User: The target is the serine-tRNA synthetase type 1 N-terminal domain-containing protein from Nitrospirota.

Target sequence: MWKRIKNNFDSGIGRIKWFSSILSERMKIEFSVIKLVSDRDKKEKERAEKLRLIGERVFELKEQQDKNVLKDKVIAGSISEIEKLNAEIEDINKKVSEVSKVEG

Starting minibinder: MSEEMSEIEETIKILAVRWAAEMRREGGFSPEELIEALRIVKEQVREDGGDSEITRMMERNVDILTEIIEQWIRS

Co-folded model of the target and the binder:
Amino acid sequence: MWKRIKNNFDSGIGRIKWFSSILSERMKIEFSVIKLVSDRDKKEKERAEKLRLIGERVFELKEQQDKNVLKDKVIAGSISEIEKLNAEIEDINKKVSEVSKVEG
Amino acid sequence: MSEEMSEIEETIKILAVRWAAEMRREGGFSPEELIEALRIVKEQVREDGGDSEITRMMERNVDILTEIIEQWIRS
């Protein structure tokens, strides 16, 4: 919520431009958080899909003579992608915290 | 992917309604003044050259807000 206007501007254009800059700043902050949250949600869905793929691949391999599922190409690749996604999600969590403190 | 864009659009609409309600309750600017301020915001967003997705969300929010406020003038 914005404060009541207490500025004593001598022109109507000046106070409109002042208000527009407040709106722009608030909108940018709000939509930056929305984008960060949206990006995090997208990465969390990608992470869940990679975990799902690992599960399917383990199930496929249970009936074969495969001694090390962690060396399977699909499983190893999915684990590598999950590690990248974890780091990206953590980075986004930090950015969301930083933007929230600026408002407080 | 298109499902996520739909969720963002719905969020923008909800926020625009909230913003409009706050602007009406707080007062201090006529509907015409608010529309002019929003026009200036849209120009500033285009000139800043920031993140294109944030820019599109802000522009969409401004468009929806302006439509809501225009209804105040006509009612």

All structures and binding effects discussed here are computed, not measured.

What does E22→D/E33→A/E53→S do to the binder? E22 and E33 form salt bridges with target R26 and R15 and touch target W2 and I16, respectively; E53 meets target K35.

Advisor: It is predicted to destabilize the complex strongly, leaving no reliable pose. Shortening or removing the acids that reach the target's arginines may be responsible.

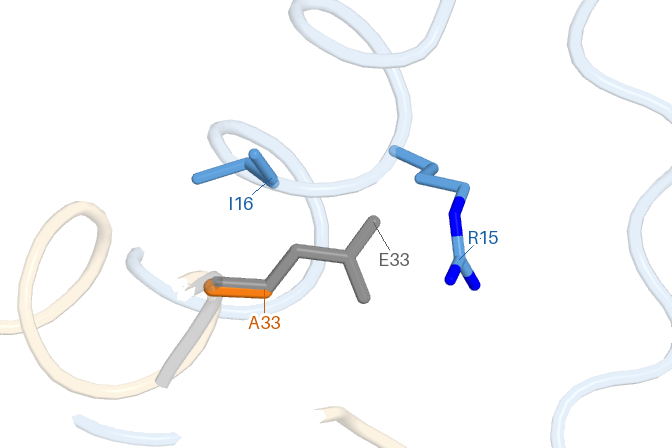
E33→A overlaid on the parent's pose near target R15 and I16, with the old side chain gray, the new one orange and target residues blue. In every panel, a dashed line is a polar contact in that particular model; the text counts only contacts that most of the models share.

User: What about I8→F/T55→K? I8 grazes target S38, and T55 has no lasting target contact.

Advisor: This is predicted to be beneficial and becomes the parent sequence. F8 lies against target I34 and S38, and binder E7 gains a salt bridge with target K42. K55 makes no steady contact, so the ring's extra coverage is the likelier cause.

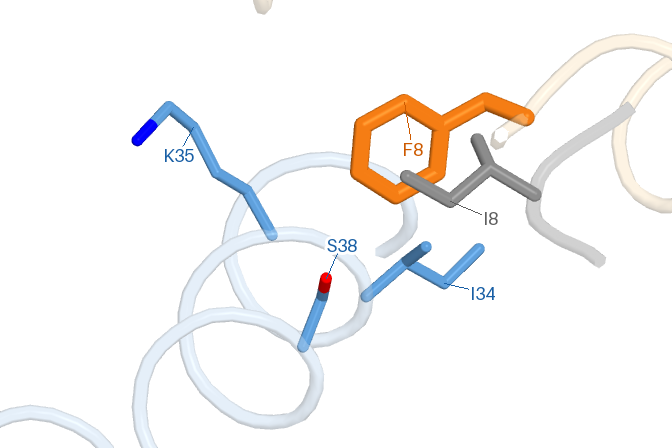
I8→F beside target I34, K35 and S38.

User: And E7→Q/E22→I/M57→V? E7 bonds with target S38 and K42, E22 now touches target M1 and W2, and M57 meets target F31.

Advisor: The variant is predicted to destabilize the complex, so the parent stays. V57 still reaches target F31, but Q7 and I22 disengage, suggesting lost contact along the first helix.

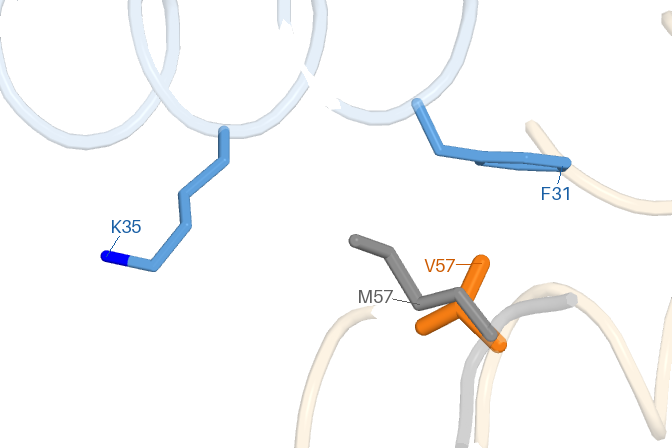
M57→V near target F31 and K35.

User: How does E7→L/F29→N/I54→V fare? Besides E7's polar bonds, it affects F29, against target I5, R15 and F19, and I54, against target S32 and K35.

Advisor: It is predicted to be neutral and is not kept. L7 disengages, N29 hydrogen-bonds to target R15, and V54 holds the old contacts while adding target F31. Gains may offset losses; evidently E7's bonds are not indispensable.

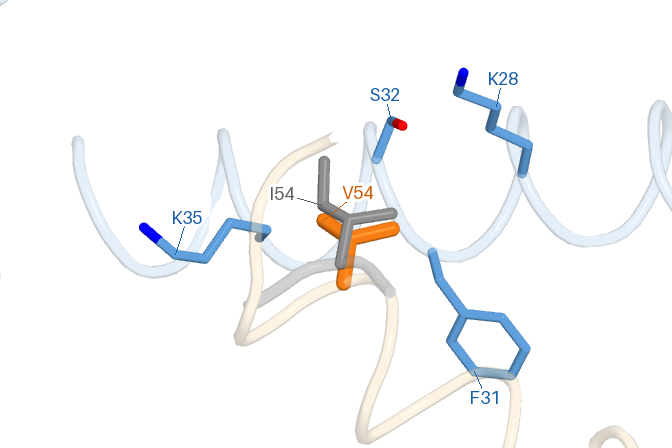
I54→V among target K28, F31, S32 and K35.

User: Consider L34→W/M58→H. L34 touches target F19, and M58 spans target S24, M27, K28 and F31.

Advisor: The pair is predicted to be strongly deleterious, with no dependable pose. Both swap flexible chains for rigid rings, which may not fit against the target helix.

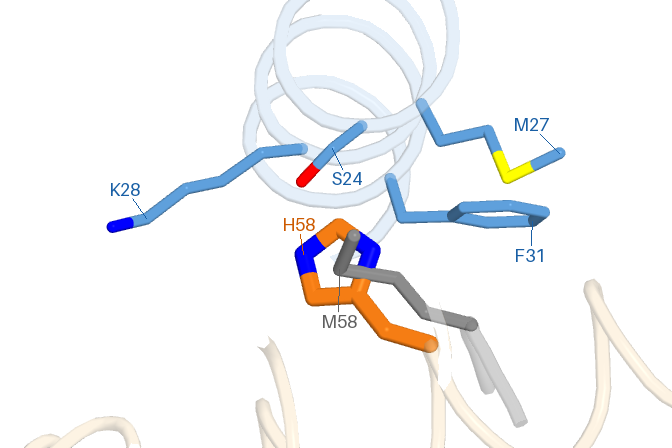
M58→H overlaid on the parent's pose near target S24, M27, K28 and F31.

User: What of L15→R/W19→T/E33→Q? L15 touches target E30 and F31; W19 covers target L23, R26 and M27 and hydrogen-bonds to target E30; E33 pairs with target R15.

Advisor: The effect is predicted to be neutral, leaving the parent in place. R15 of the binder meets target I34, T19 only brushes the target, and Q33 keeps target I16 without the salt bridge. The contacts do not explain why these losses cost so little.

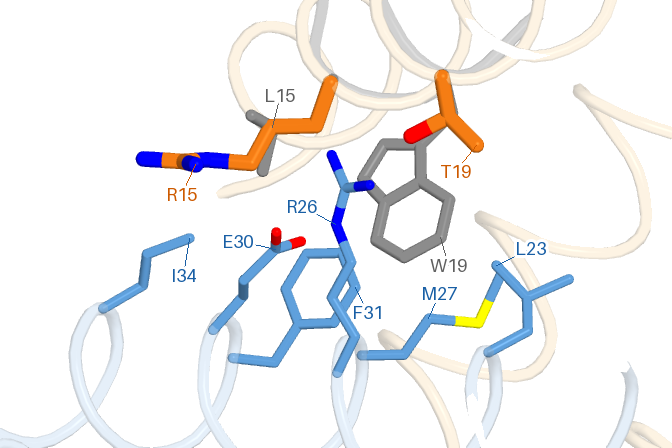
W19→T and L15→R near target L23, R26, M27, E30, F31 and I34.

User: Next is I12→F/E36→I/L65→F. These positions touch target F31, I16 and, faintly, M27, respectively.

Advisor: Together they are predicted to destabilize the complex greatly. F12 and I36 keep their partners and F65 reaches target L23, but binder W19 loses its hydrogen bond to target E30. Added bulk may shift the binder's helices.

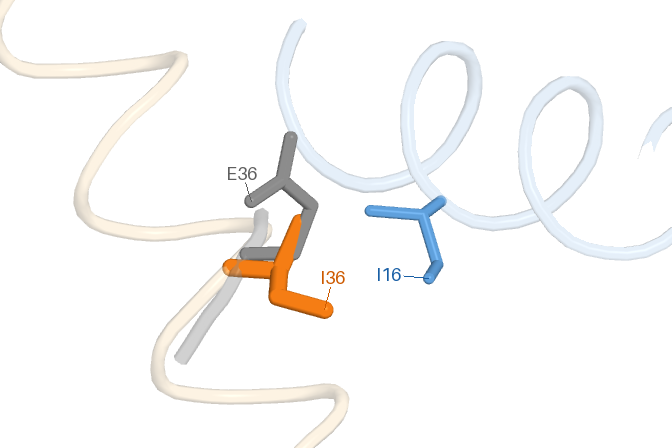
E36→I beside target I16.

User: And E36→G/A37→L, where E36 meets target I16 and A37 meets target S20?

Advisor: This is predicted to be highly deleterious. G36 loses contact, and L37 meets target F19 instead. Glycine may weaken the helix, while leucine may crowd a closely fitting spot.

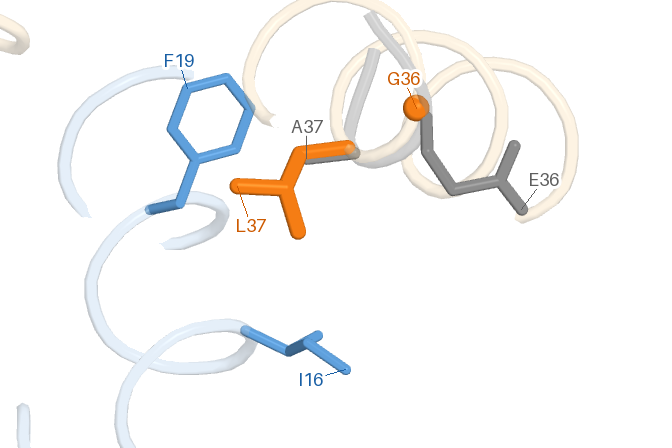
A37→L and E36→G near target I16 and F19, with the parent overlaid on the new pose.

User: What happens with L34→M/I54→H? L34 rests against target F19, and I54 against target S32 and K35.

Advisor: A large destabilization of the complex is predicted, and no trustworthy pose emerges. Methionine is a modest substitution, so the polar ring at 54 is a plausible cause, though neither is tested alone.

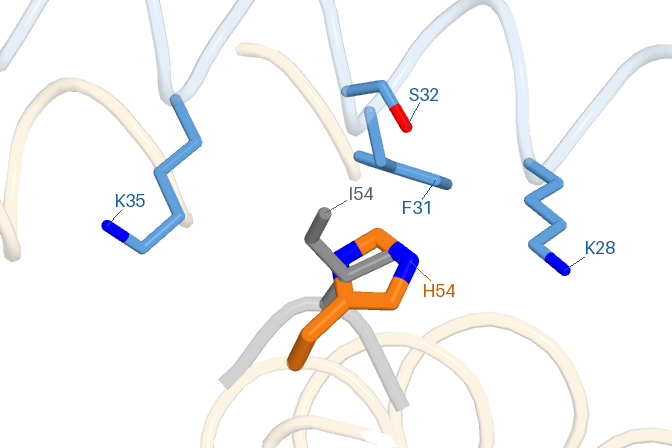
I54→H overlaid on the parent's pose near target K28, F31, S32 and K35.

User: How about E36→A/I54→T/L65→F? The old residues touch target I16, target S32 and K35, and, barely, target M27.

Advisor: The set is predicted to be severely deleterious, with the binding pose left uncertain. Threonine resembles the tolerated valine in shape, hinting that polarity hurts at 54, but the other changes could also be responsible.

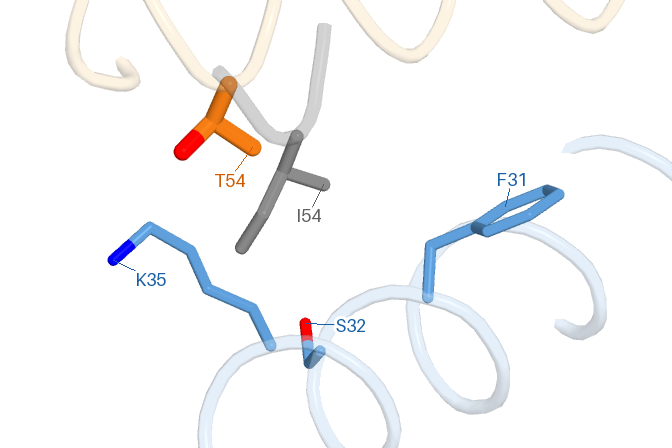
I54→T overlaid on the parent's pose near target F31, S32 and K35.

User: What does E4→R/L15→K/E53→L do? E4 has no stable contact in the parent, L15 touches target E30 and F31, and E53 forms a salt bridge with target K35.

Advisor: It is predicted to stabilize the complex, and the parent sequence takes on all three changes. R4 forms a salt bridge with target D39, despite nearby target K35 and K42. K15 pairs with target E30 and touches target I34, while L53 stays against target K35. Matching the target's acids probably helps.

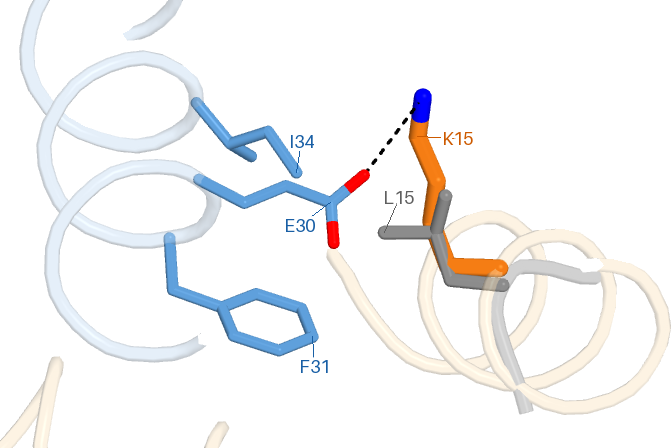
L15→K near target E30, F31 and I34.

User: And F8→V/T11→M/K15→H? All three touch target I34; F8 also meets target S38, and K15 pairs with target E30.

Advisor: These are predicted to be deleterious and are dropped. V8 loses target S38, M11 keeps target I34, and H15 offers target E30 a hydrogen bond in place of the salt bridge. Less coverage and weaker charge pairing could both contribute.

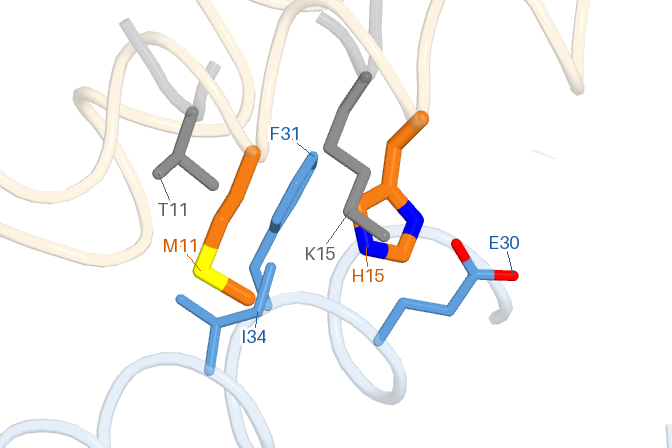
K15→H and T11→M near target E30, F31 and I34.

User: What about R4→L/E33→Y/L34→V? R4 pairs with target D39, E33 with target R15, and L34 touches target F19.

Advisor: The prediction is that it destabilizes the complex. Y33 spreads over target F9, I16 and F19, and V34 keeps its contact. However, the salt bridges from binder positions 4, 15 and 33 vanish, which may outweigh the added surface.

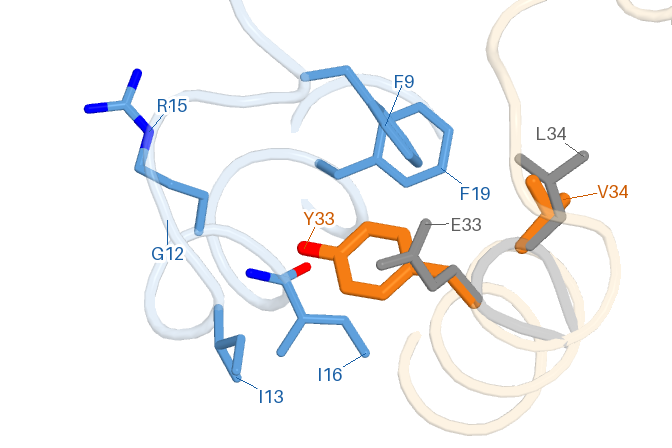
E33→Y and L34→V near target F9, R15, I16 and F19, with the parent overlaid on the new pose.

User: How does T11→S/A37→I/L65→W do? T11 touches target I34, A37 meets target S20, and L65 skims target M27.

Advisor: It is predicted to be strongly deleterious. I37 and W65 gain contacts, but S11 disengages and binder R4 leaves target D39. The larger side chains may push the binder out of position.

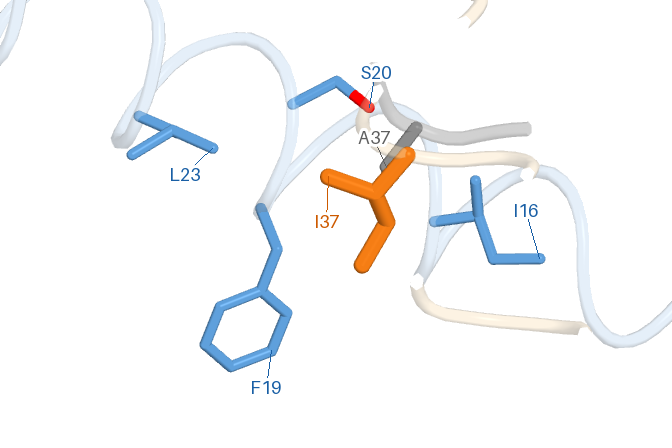
A37→I among target I16, F19, S20 and L23.

User: And L38→F/M58→R? L38 lightly touches target L23 and M27; M58 lies along target S24, M27 and K28.

Advisor: This one is predicted to be neutral, so the parent stands. F38 settles against target L23. R58 hydrogen-bonds to target S24 and contacts target M27, K28 and F31, its long, flexible chain probably standing in for methionine.

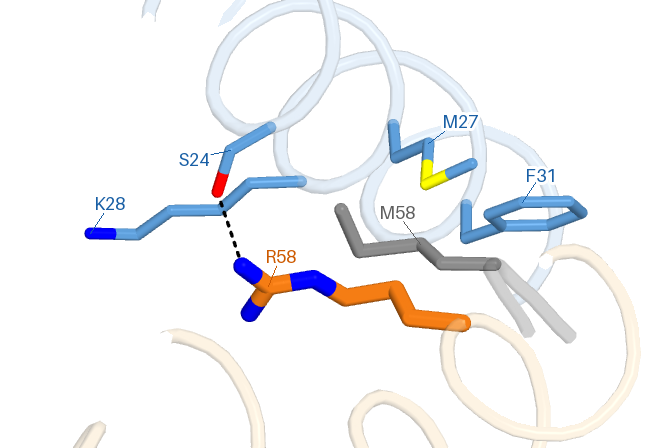
M58→R among target S24, M27, K28 and F31.

User: What follows from E33→R/V41→T? E33 pairs with target R15, and V41 sits against target S20, L23 and S24.

Advisor: The variant is predicted to destabilize the complex sharply and yields no credible pose. R33 would face another positive charge, and T41 would put a hydroxyl beside a target leucine; either could hurt.

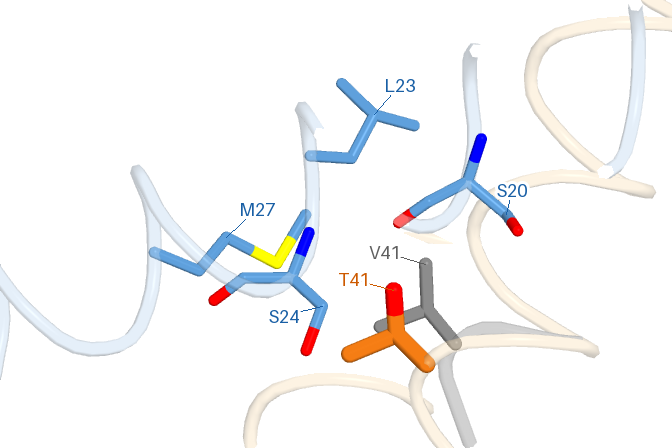
V41→T overlaid on the parent's pose near target S20, L23, S24 and M27.

User: Consider T11→Y/L53→Y/I54→Q. T11 meets target I34, L53 meets target K35, and I54 touches target F31, S32 and K35.

Advisor: A strongly deleterious effect is predicted. Both tyrosines reach target I34, and Q54 hydrogen-bonds to the backbone of target K28, but binder R4 and E7 lose their original salt bridges. Crowding or polarity at 54 may rearrange this end.

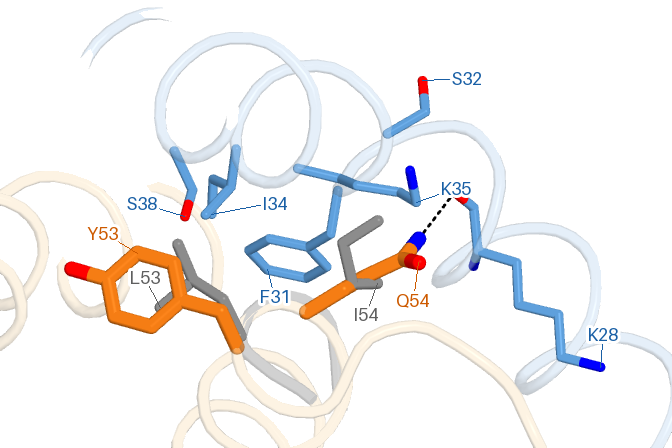
I54→Q and L53→Y near target K28, F31, S32, I34, K35 and S38, with the parent overlaid on the new pose.

User: And I12→V/I69→V? I12 only grazes target F31, and I69 has no persistent target contact.

Advisor: They are predicted to be neutral and are not adopted. Their contacts are essentially unchanged, so trimming a methyl group probably matters little here.

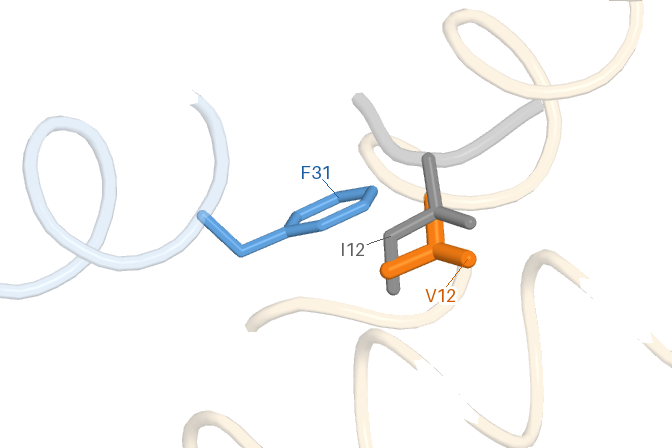
I12→V beside target F31.

User: Which design comes out best, and what does this target want?

Advisor: The best predicted binder carries E4→R/I8→F/L15→K/E53→L/T55→K and has a confidently modelled interface.

Final sequence: MSERMSEFEETIKIKAVRWAAEMRREGGFSPEELIEALRIVKEQVREDGGDSLIKRMMERNVDILTEIIEQWIRS

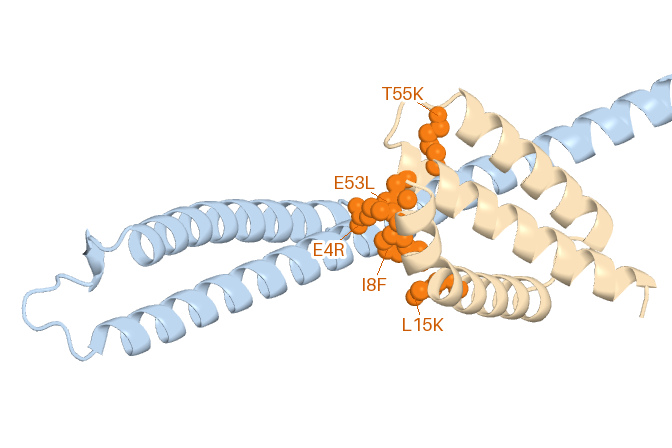
The final complex, with the target pale blue, the binder pale orange and side chains that differ from the start as orange spheres.

The predictions favor nonpolar coverage of the target helix at F19, L23, M27, F31 and I34. On the binder, that means an aromatic ring at 8, leucine at 34, small alanine at 37, valine at 41, isoleucine or valine at 54, and a long, flexible chain at 58. Around this strip, they favor complementary charges: binder R4 for target D39, K15 for target E30, and E33 for target R15. Binder W19 covers much of the strip's middle, yet appears replaceable in one combination.

They disfavor variants with extra bulk at binder 37 or 65, polar residues at 41 or 54, a positive charge at 33, or replacements for L34 or E36. Because changes come in groups, each single-position preference remains an inference, and extra contacts alone do not ensure better predicted binding.